Target, a carbonic anhydrase or acetyltransferase of the isoleucine patch superfamily: MGTIDKTVFIAEGARLSGNVNIEEGGSVWFNAVLRASDAEIRIGAGSNIQDNCVLHAEPGRPVHVGRGCTVGHNAIVHGCTVGDNTLIGMGAIVLNDAKIGNNCLIGAGALVTEGTVIPDGSMAFGSPARIRRDLRPEEIEGNRASAKEYVEEARAMKAAGGAVLRKL

Starting minibinder, 81 residues: GLEGMTLDELYKRFYKAVNEEDAEEAREVFEAIYQKSPDPQDAYEAIVIYLINSGYRGKRRFLRKLLRAMRKYSRENGRKQ

Predicted complex (target, then binder):
């Protein structure tokens, strides 16, 4: 088992196995699975791994997620690298050896195929994912705001003992 | 008005309106972006993808209204090509 900072929130049902490292302010939400098979999974500070995500690292293919990232509900991040302040849309699949830069948006349900390089500041979506344009400054700041909201929500959940609130 | 603004200015104004939950302003600025964009349908799709993925939490009712209006506008004006 790797190093998990004391500030990290880990929700009920999450399963972490192997060398998983999560930095300050990170969070792993309900039923997410982070499985490091003789390889590292590293989650940068302030990043959130949302409900039902699967992160899987295998020998020769670690998973590195940068600072201030949002990995949306039910995403799969498999043997790849994700830069800082990047938003991985819900249900997206990112495959082995993909390299996603900083300040990116990968659209919901996108398929980022093996070895694909998504440069810093790109918006990519579709199956297979294609770069559509650069993110605008407002969208990059929007990514930061979204990640900060999750840090605050995680902090509140951790302070409340991880209790599931009935109200919706 | 909006016709004289660059796409950069329109996008800045659009996201400001979204952050302030000003649905009327956001809708009007979106329509200007649509008309000024080289590929209006692509602009619509990219904005929708960003709004859905960015998780404007706590703005669910506002976003639902805005997205519905944007979809209607895109359908009506896409068919006129």

Binder helix 3 lay across target loop residues L87, L105, G107 and A108 and strand residues M123 and F125, while helix 1 met target R136, E138 and E139. All structures and binding effects here were computed, not measured. Each design was made from and compared with the reference, meaning the best design so far.

## Design 1: I49M

Predicted affinity with I49M: a large improvement over the start. On helix 3, methionine kept isoleucine's contacts with target G107 and F125 and also reached A108. The longer, flexible chain probably fitted this surface better. It was carried forward.

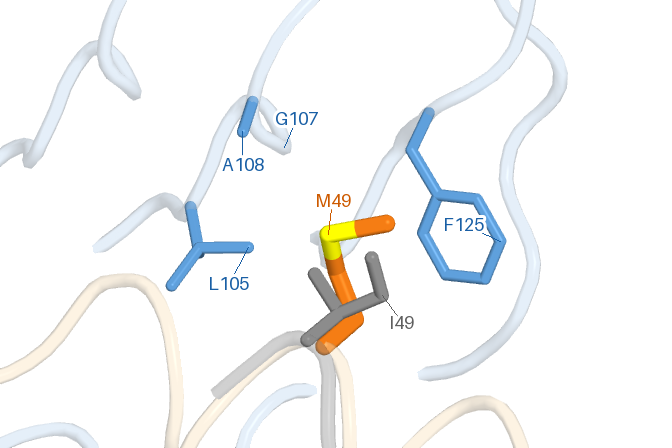
I49M with target G107, A108 and F125; the old side chain is gray, the new one orange and target residues blue. In every panel, a dashed line is a polar contact in that particular model; only those that persist from model to model count as bonds in the text.

## Design 2: N53T

N53T seemed to leave modelled affinity higher, and was kept. Threonine, a turn further along helix 3, retained the hydrogen bond to the target's A108 backbone while its packing narrowed to L105 and G107. Binder Y50 lost its bond to the target's N143 backbone, so the contacts did not readily explain the gain.

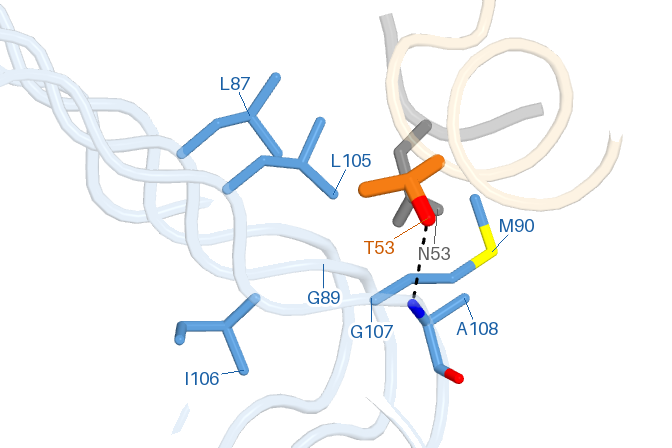
N53T with target L87, L105, G107 and A108.

## Design 3: A46F

Effect of A46F on affinity: none expected. Alanine on helix 3 had only grazed target M123, F125 and R133; phenylalanine rested against these and R132. Loss of the salt bridge from binder D42 to target R132 may have offset that packing.

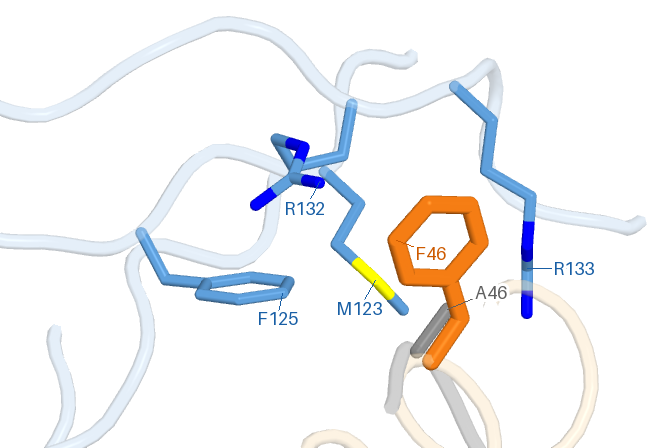
A46F with target M123, F125, R132 and R133.

## Design 4: D8L+Y11F+R57E

With D8L+Y11F+R57E, binding dropped sharply, per the model. No reliable bound arrangement emerged. In the reference, binder D8 and Y11 had engaged target R136, and binder loop residue R57 had met target Y150 and E153. Removing one acid and placing another near E153 plausibly hurt, though no mutation was isolated.

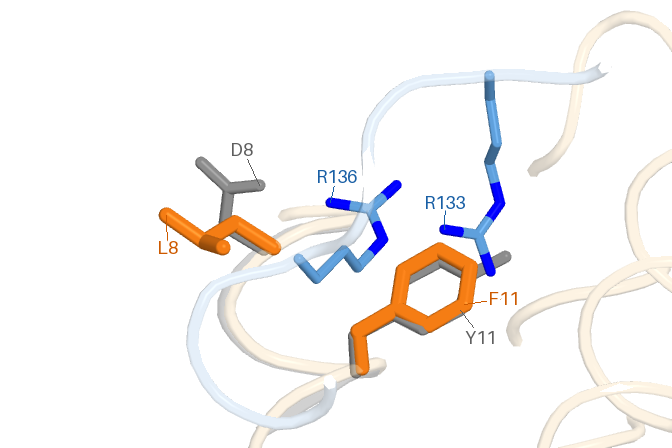
D8L+Y11F laid onto the reference pose, with target R133 and R136.

## Design 5: S54Q

Predicted affinity with S54Q: an improvement, making this the new reference. Serine on helix 3 had merely brushed target L87. Glutamine hydrogen-bonded to N143 and S146 on the target's helix, presumably thanks to its longer reach.

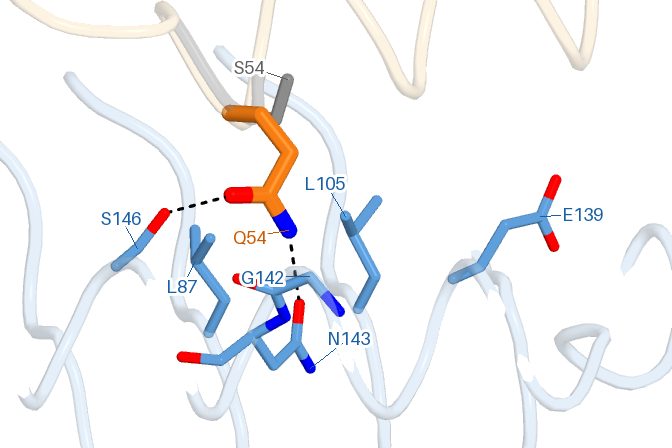
S54Q with target L87, N143 and S146.

## Design 6: Y50N

Y50N appeared to leave computed affinity where it was. The helix 3 tyrosine had touched target L105, M123, L135 and E139 and bonded to the E139 backbone; asparagine kept only the E139 packing. Binder Q54 may have compensated by picking up that bond and contacts with target L105 and G142.

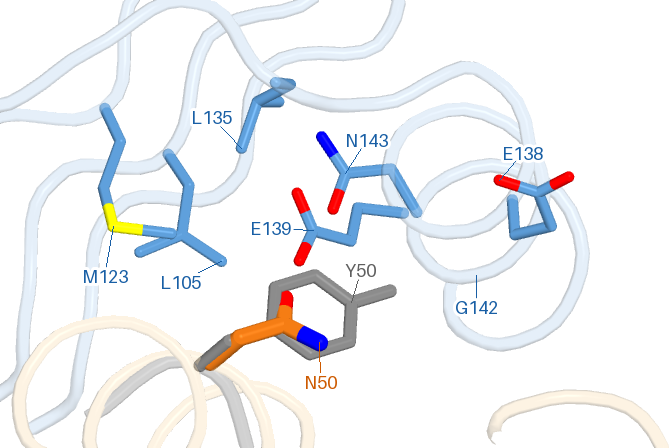
Y50N with target L105, M123, L135 and E139.

## Design 7: E45Q

Effect of E45Q on affinity: none predicted. A salt bridge from helix 3 to target R132 became a hydrogen bond, suggesting that a neutral polar partner sufficed.

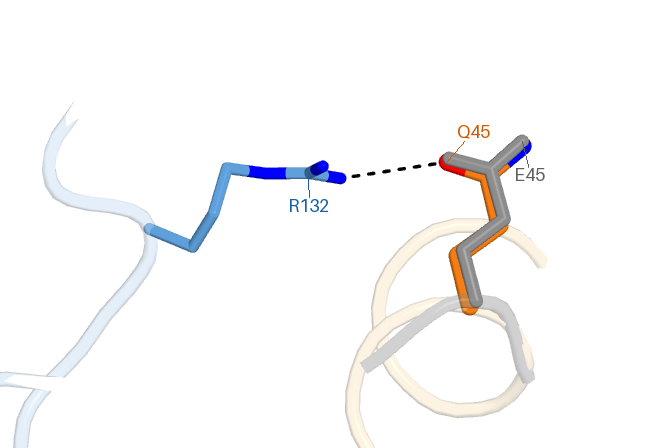
E45Q with target R132.

## Design 8: D8E+Q54M+R57V

When D8E+Q54M+R57V was tried, modelled binding fell steeply. Binder positions 8 and 57 lost their salt bridges to target R136 and E153. Methionine traded the bonds to target N143 and S146 for packing against L87, L105 and G142, and binder Y50 lost its backbone partner at target E139. The new packing apparently could not replace those polar contacts.

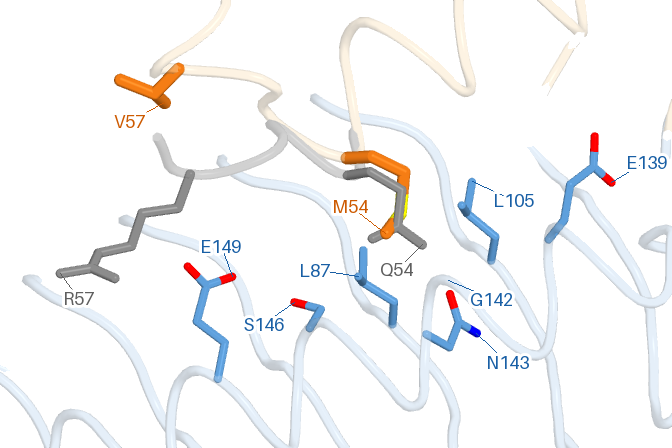
Q54M+R57V with target L87, L105, G142, N143 and S146.

## Design 9: Y11F+A46I+R57L

Computed affinity with Y11F+A46I+R57L: a decline from the reference. Phenylalanine still lay against target R136, and isoleucine extended from M123 to F125, R132 and R133. However, the bridge to target E153 disappeared, as did binder Y50's backbone bond to target E139. No single mutation could be blamed.

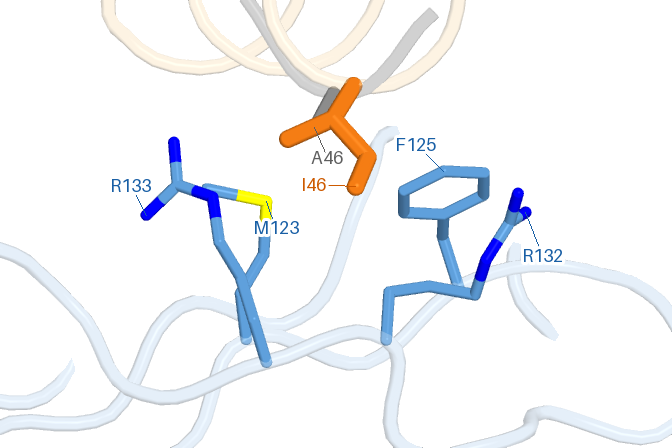
A46I with target M123, F125, R132 and R133.

## Design 10: R57S

R57S seemed to leave predicted affinity unchanged. Serine in the binder loop made no lasting target contact, so arginine's salt bridge to target E153 looked dispensable on its own.

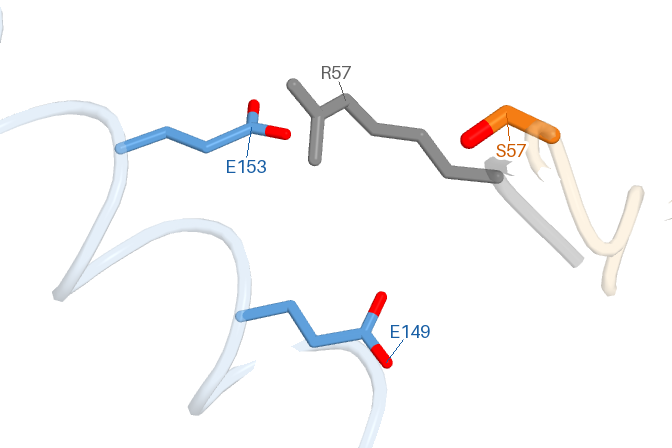
R57S with target E149 and E153.

## Design 11: Y50K+Q54E+R57S

Expected effect of Y50K+Q54E+R57S on affinity: strongly detrimental. Lysine gave up target M123 and L135 but bonded to N143; glutamate lost N143, kept S146 and touched G142. The E153 bridge went again. Since R57S alone was tolerated, the new charges beside a hydrophobic patch were likelier culprits.

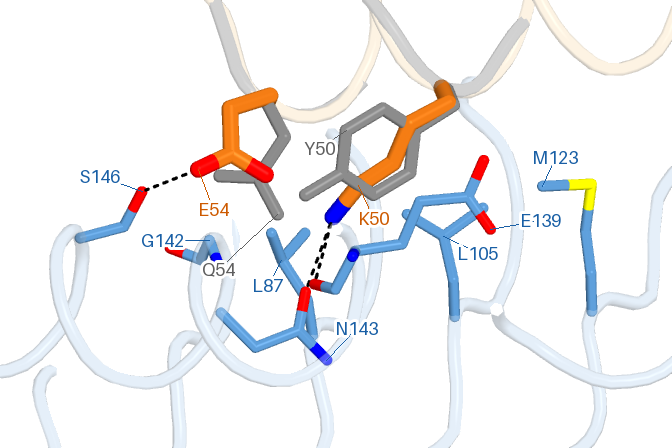
Y50K+Q54E with target L105, E139, N143 and S146.

## Design 12: R57K

With R57K, binding held steady, per the model. Lysine preserved both the positive charge and the salt bridge to target E153.

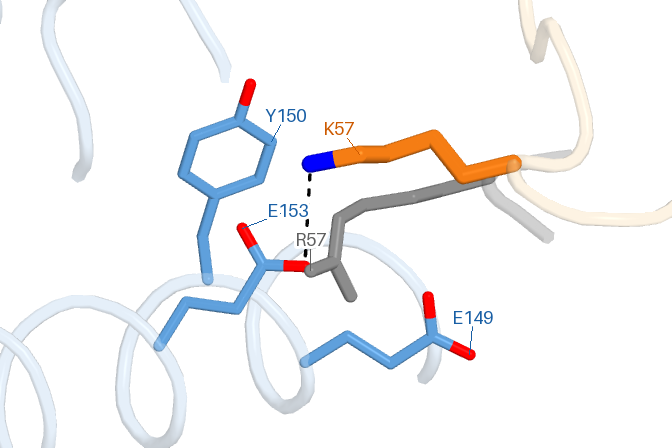
R57K with target E149, Y150 and E153.

## Design 13: Y11E

Predicted affinity with Y11E: a step down from the reference. Glutamate on helix 1 still leaned on target R136 and even added a salt bridge, so the contacts did not explain the loss. Perhaps an aromatic face suited this arginine better.

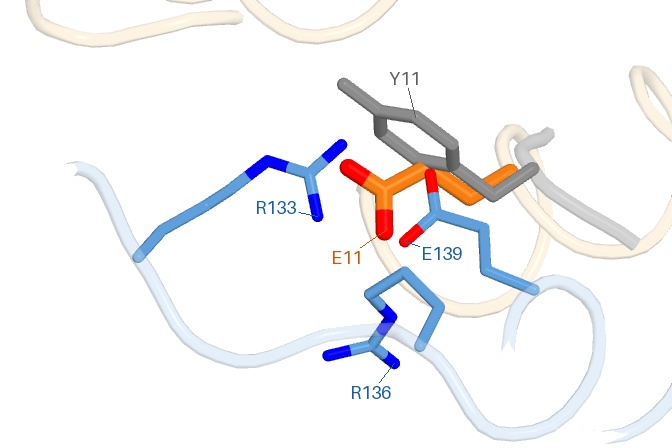
Y11E with target R133, R136 and E139.

## Design 14: Y11R

Y11R appeared to leave modelled affinity far lower. Arginine stayed against target R136, as tyrosine had, but the neighboring positive charges probably repelled. Binder Y50 also lost its bond to the target's E139 backbone.

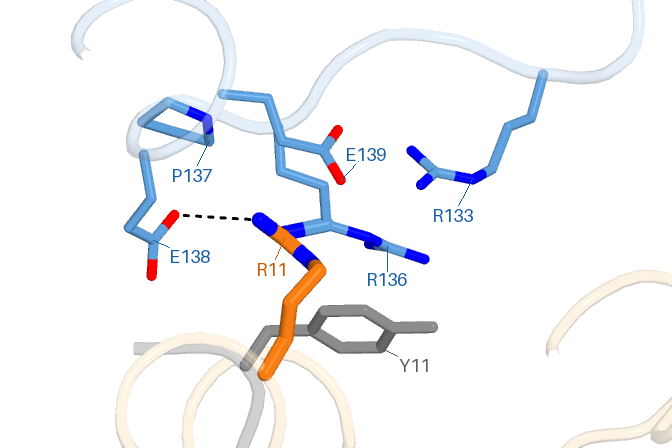
Y11R with target R133, R136, E138 and E139.

## Design 15: E45D

Effect of E45D on affinity: none expected. Though shorter than glutamate, aspartate still formed the salt bridge with target R132.

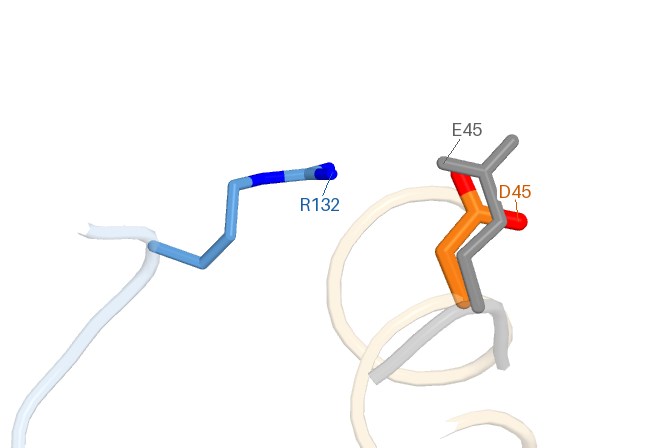
E45D with target R132.

## Design 16: D42L

When D42L was tried, computed binding stayed level. Leucine on helix 3 only skimmed target R132, aspartate's former salt-bridge partner, while binder A46 gained contact with target R133. Binder E45 may have been partner enough for R132.

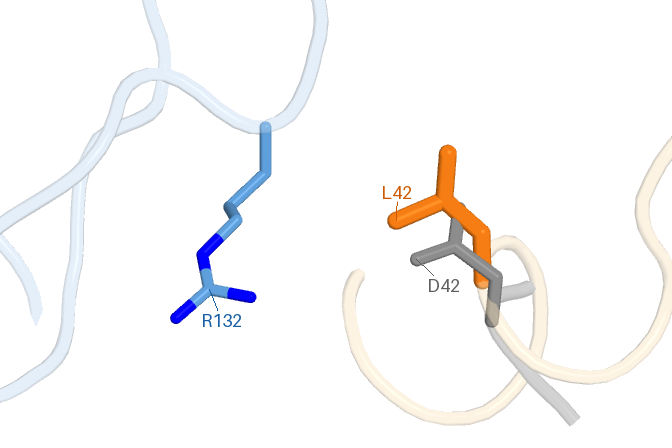
D42L with target R132.

## Design 17: E25T+D42E+A46T

Predicted affinity with E25T+D42E+A46T: an improvement, and all three were carried forward. Where alanine had touched target M123, binder T46 also reached F125 and R133, hydrogen-bonding to the latter. Binder E42 kept the bridge to target R132, and position 25 on helix 2 had no stable target contact either way. A46T was a plausible contributor, but was not tested alone.

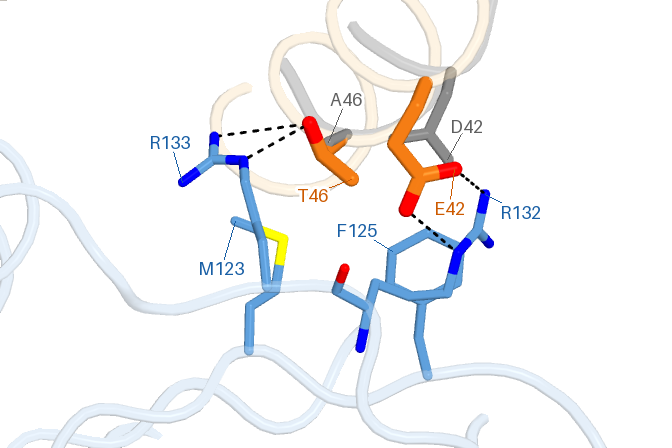
D42E+A46T with target M123, F125, R132 and R133.

## Design 18: E45D

On the updated reference, E45D seemed to leave predicted affinity where it was. Either acid paired with target R132, and glutamate stayed.

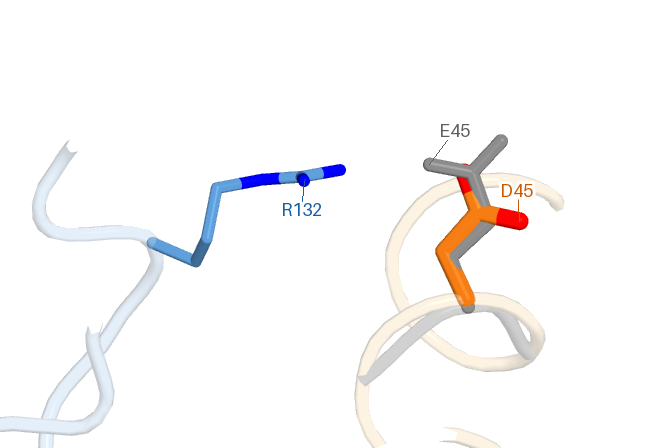
E45D beside target R132.

## The overall best

Design 17 ranked highest, with predicted binding far better than the start. It carried E25T+D42E+A46T+I49M+N53T+S54Q: GLEGMTLDELYKRFYKAVNEEDAETAREVFEAIYQKSPDPQEAYETIVMYLITQGYRGKRRFLRKLLRAMRKYSRENGRKQ

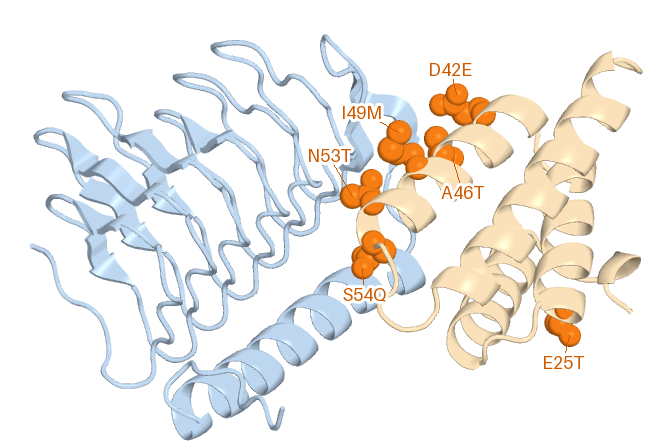
The final complex, with the target pale blue, the binder pale orange and side chains that differ from the start as orange spheres.

## What the predictions favored

Binder helix 3 carried the center of the interface. The predictions favored flexible, hydrophobic methionine at 49 over target G107 and F125, compact threonine at 53 bonding to the A108 backbone, and glutamine at 54 reaching N143 and S146. Threonine at binder position 46 belonged to a favorable combination, whereas bulk alone there brought no gain. On helix 1, the best design kept D8 and aromatic Y11 against target R136, with Y15 against target E138 and E139.

Binder positions 42, 45 and 57 each tolerated losing a salt bridge, and 50 accepted asparagine. The predictions argued against charge at 11, especially positive charge, against introducing charges at 50 and 54 together, and against removing several polar contacts at once.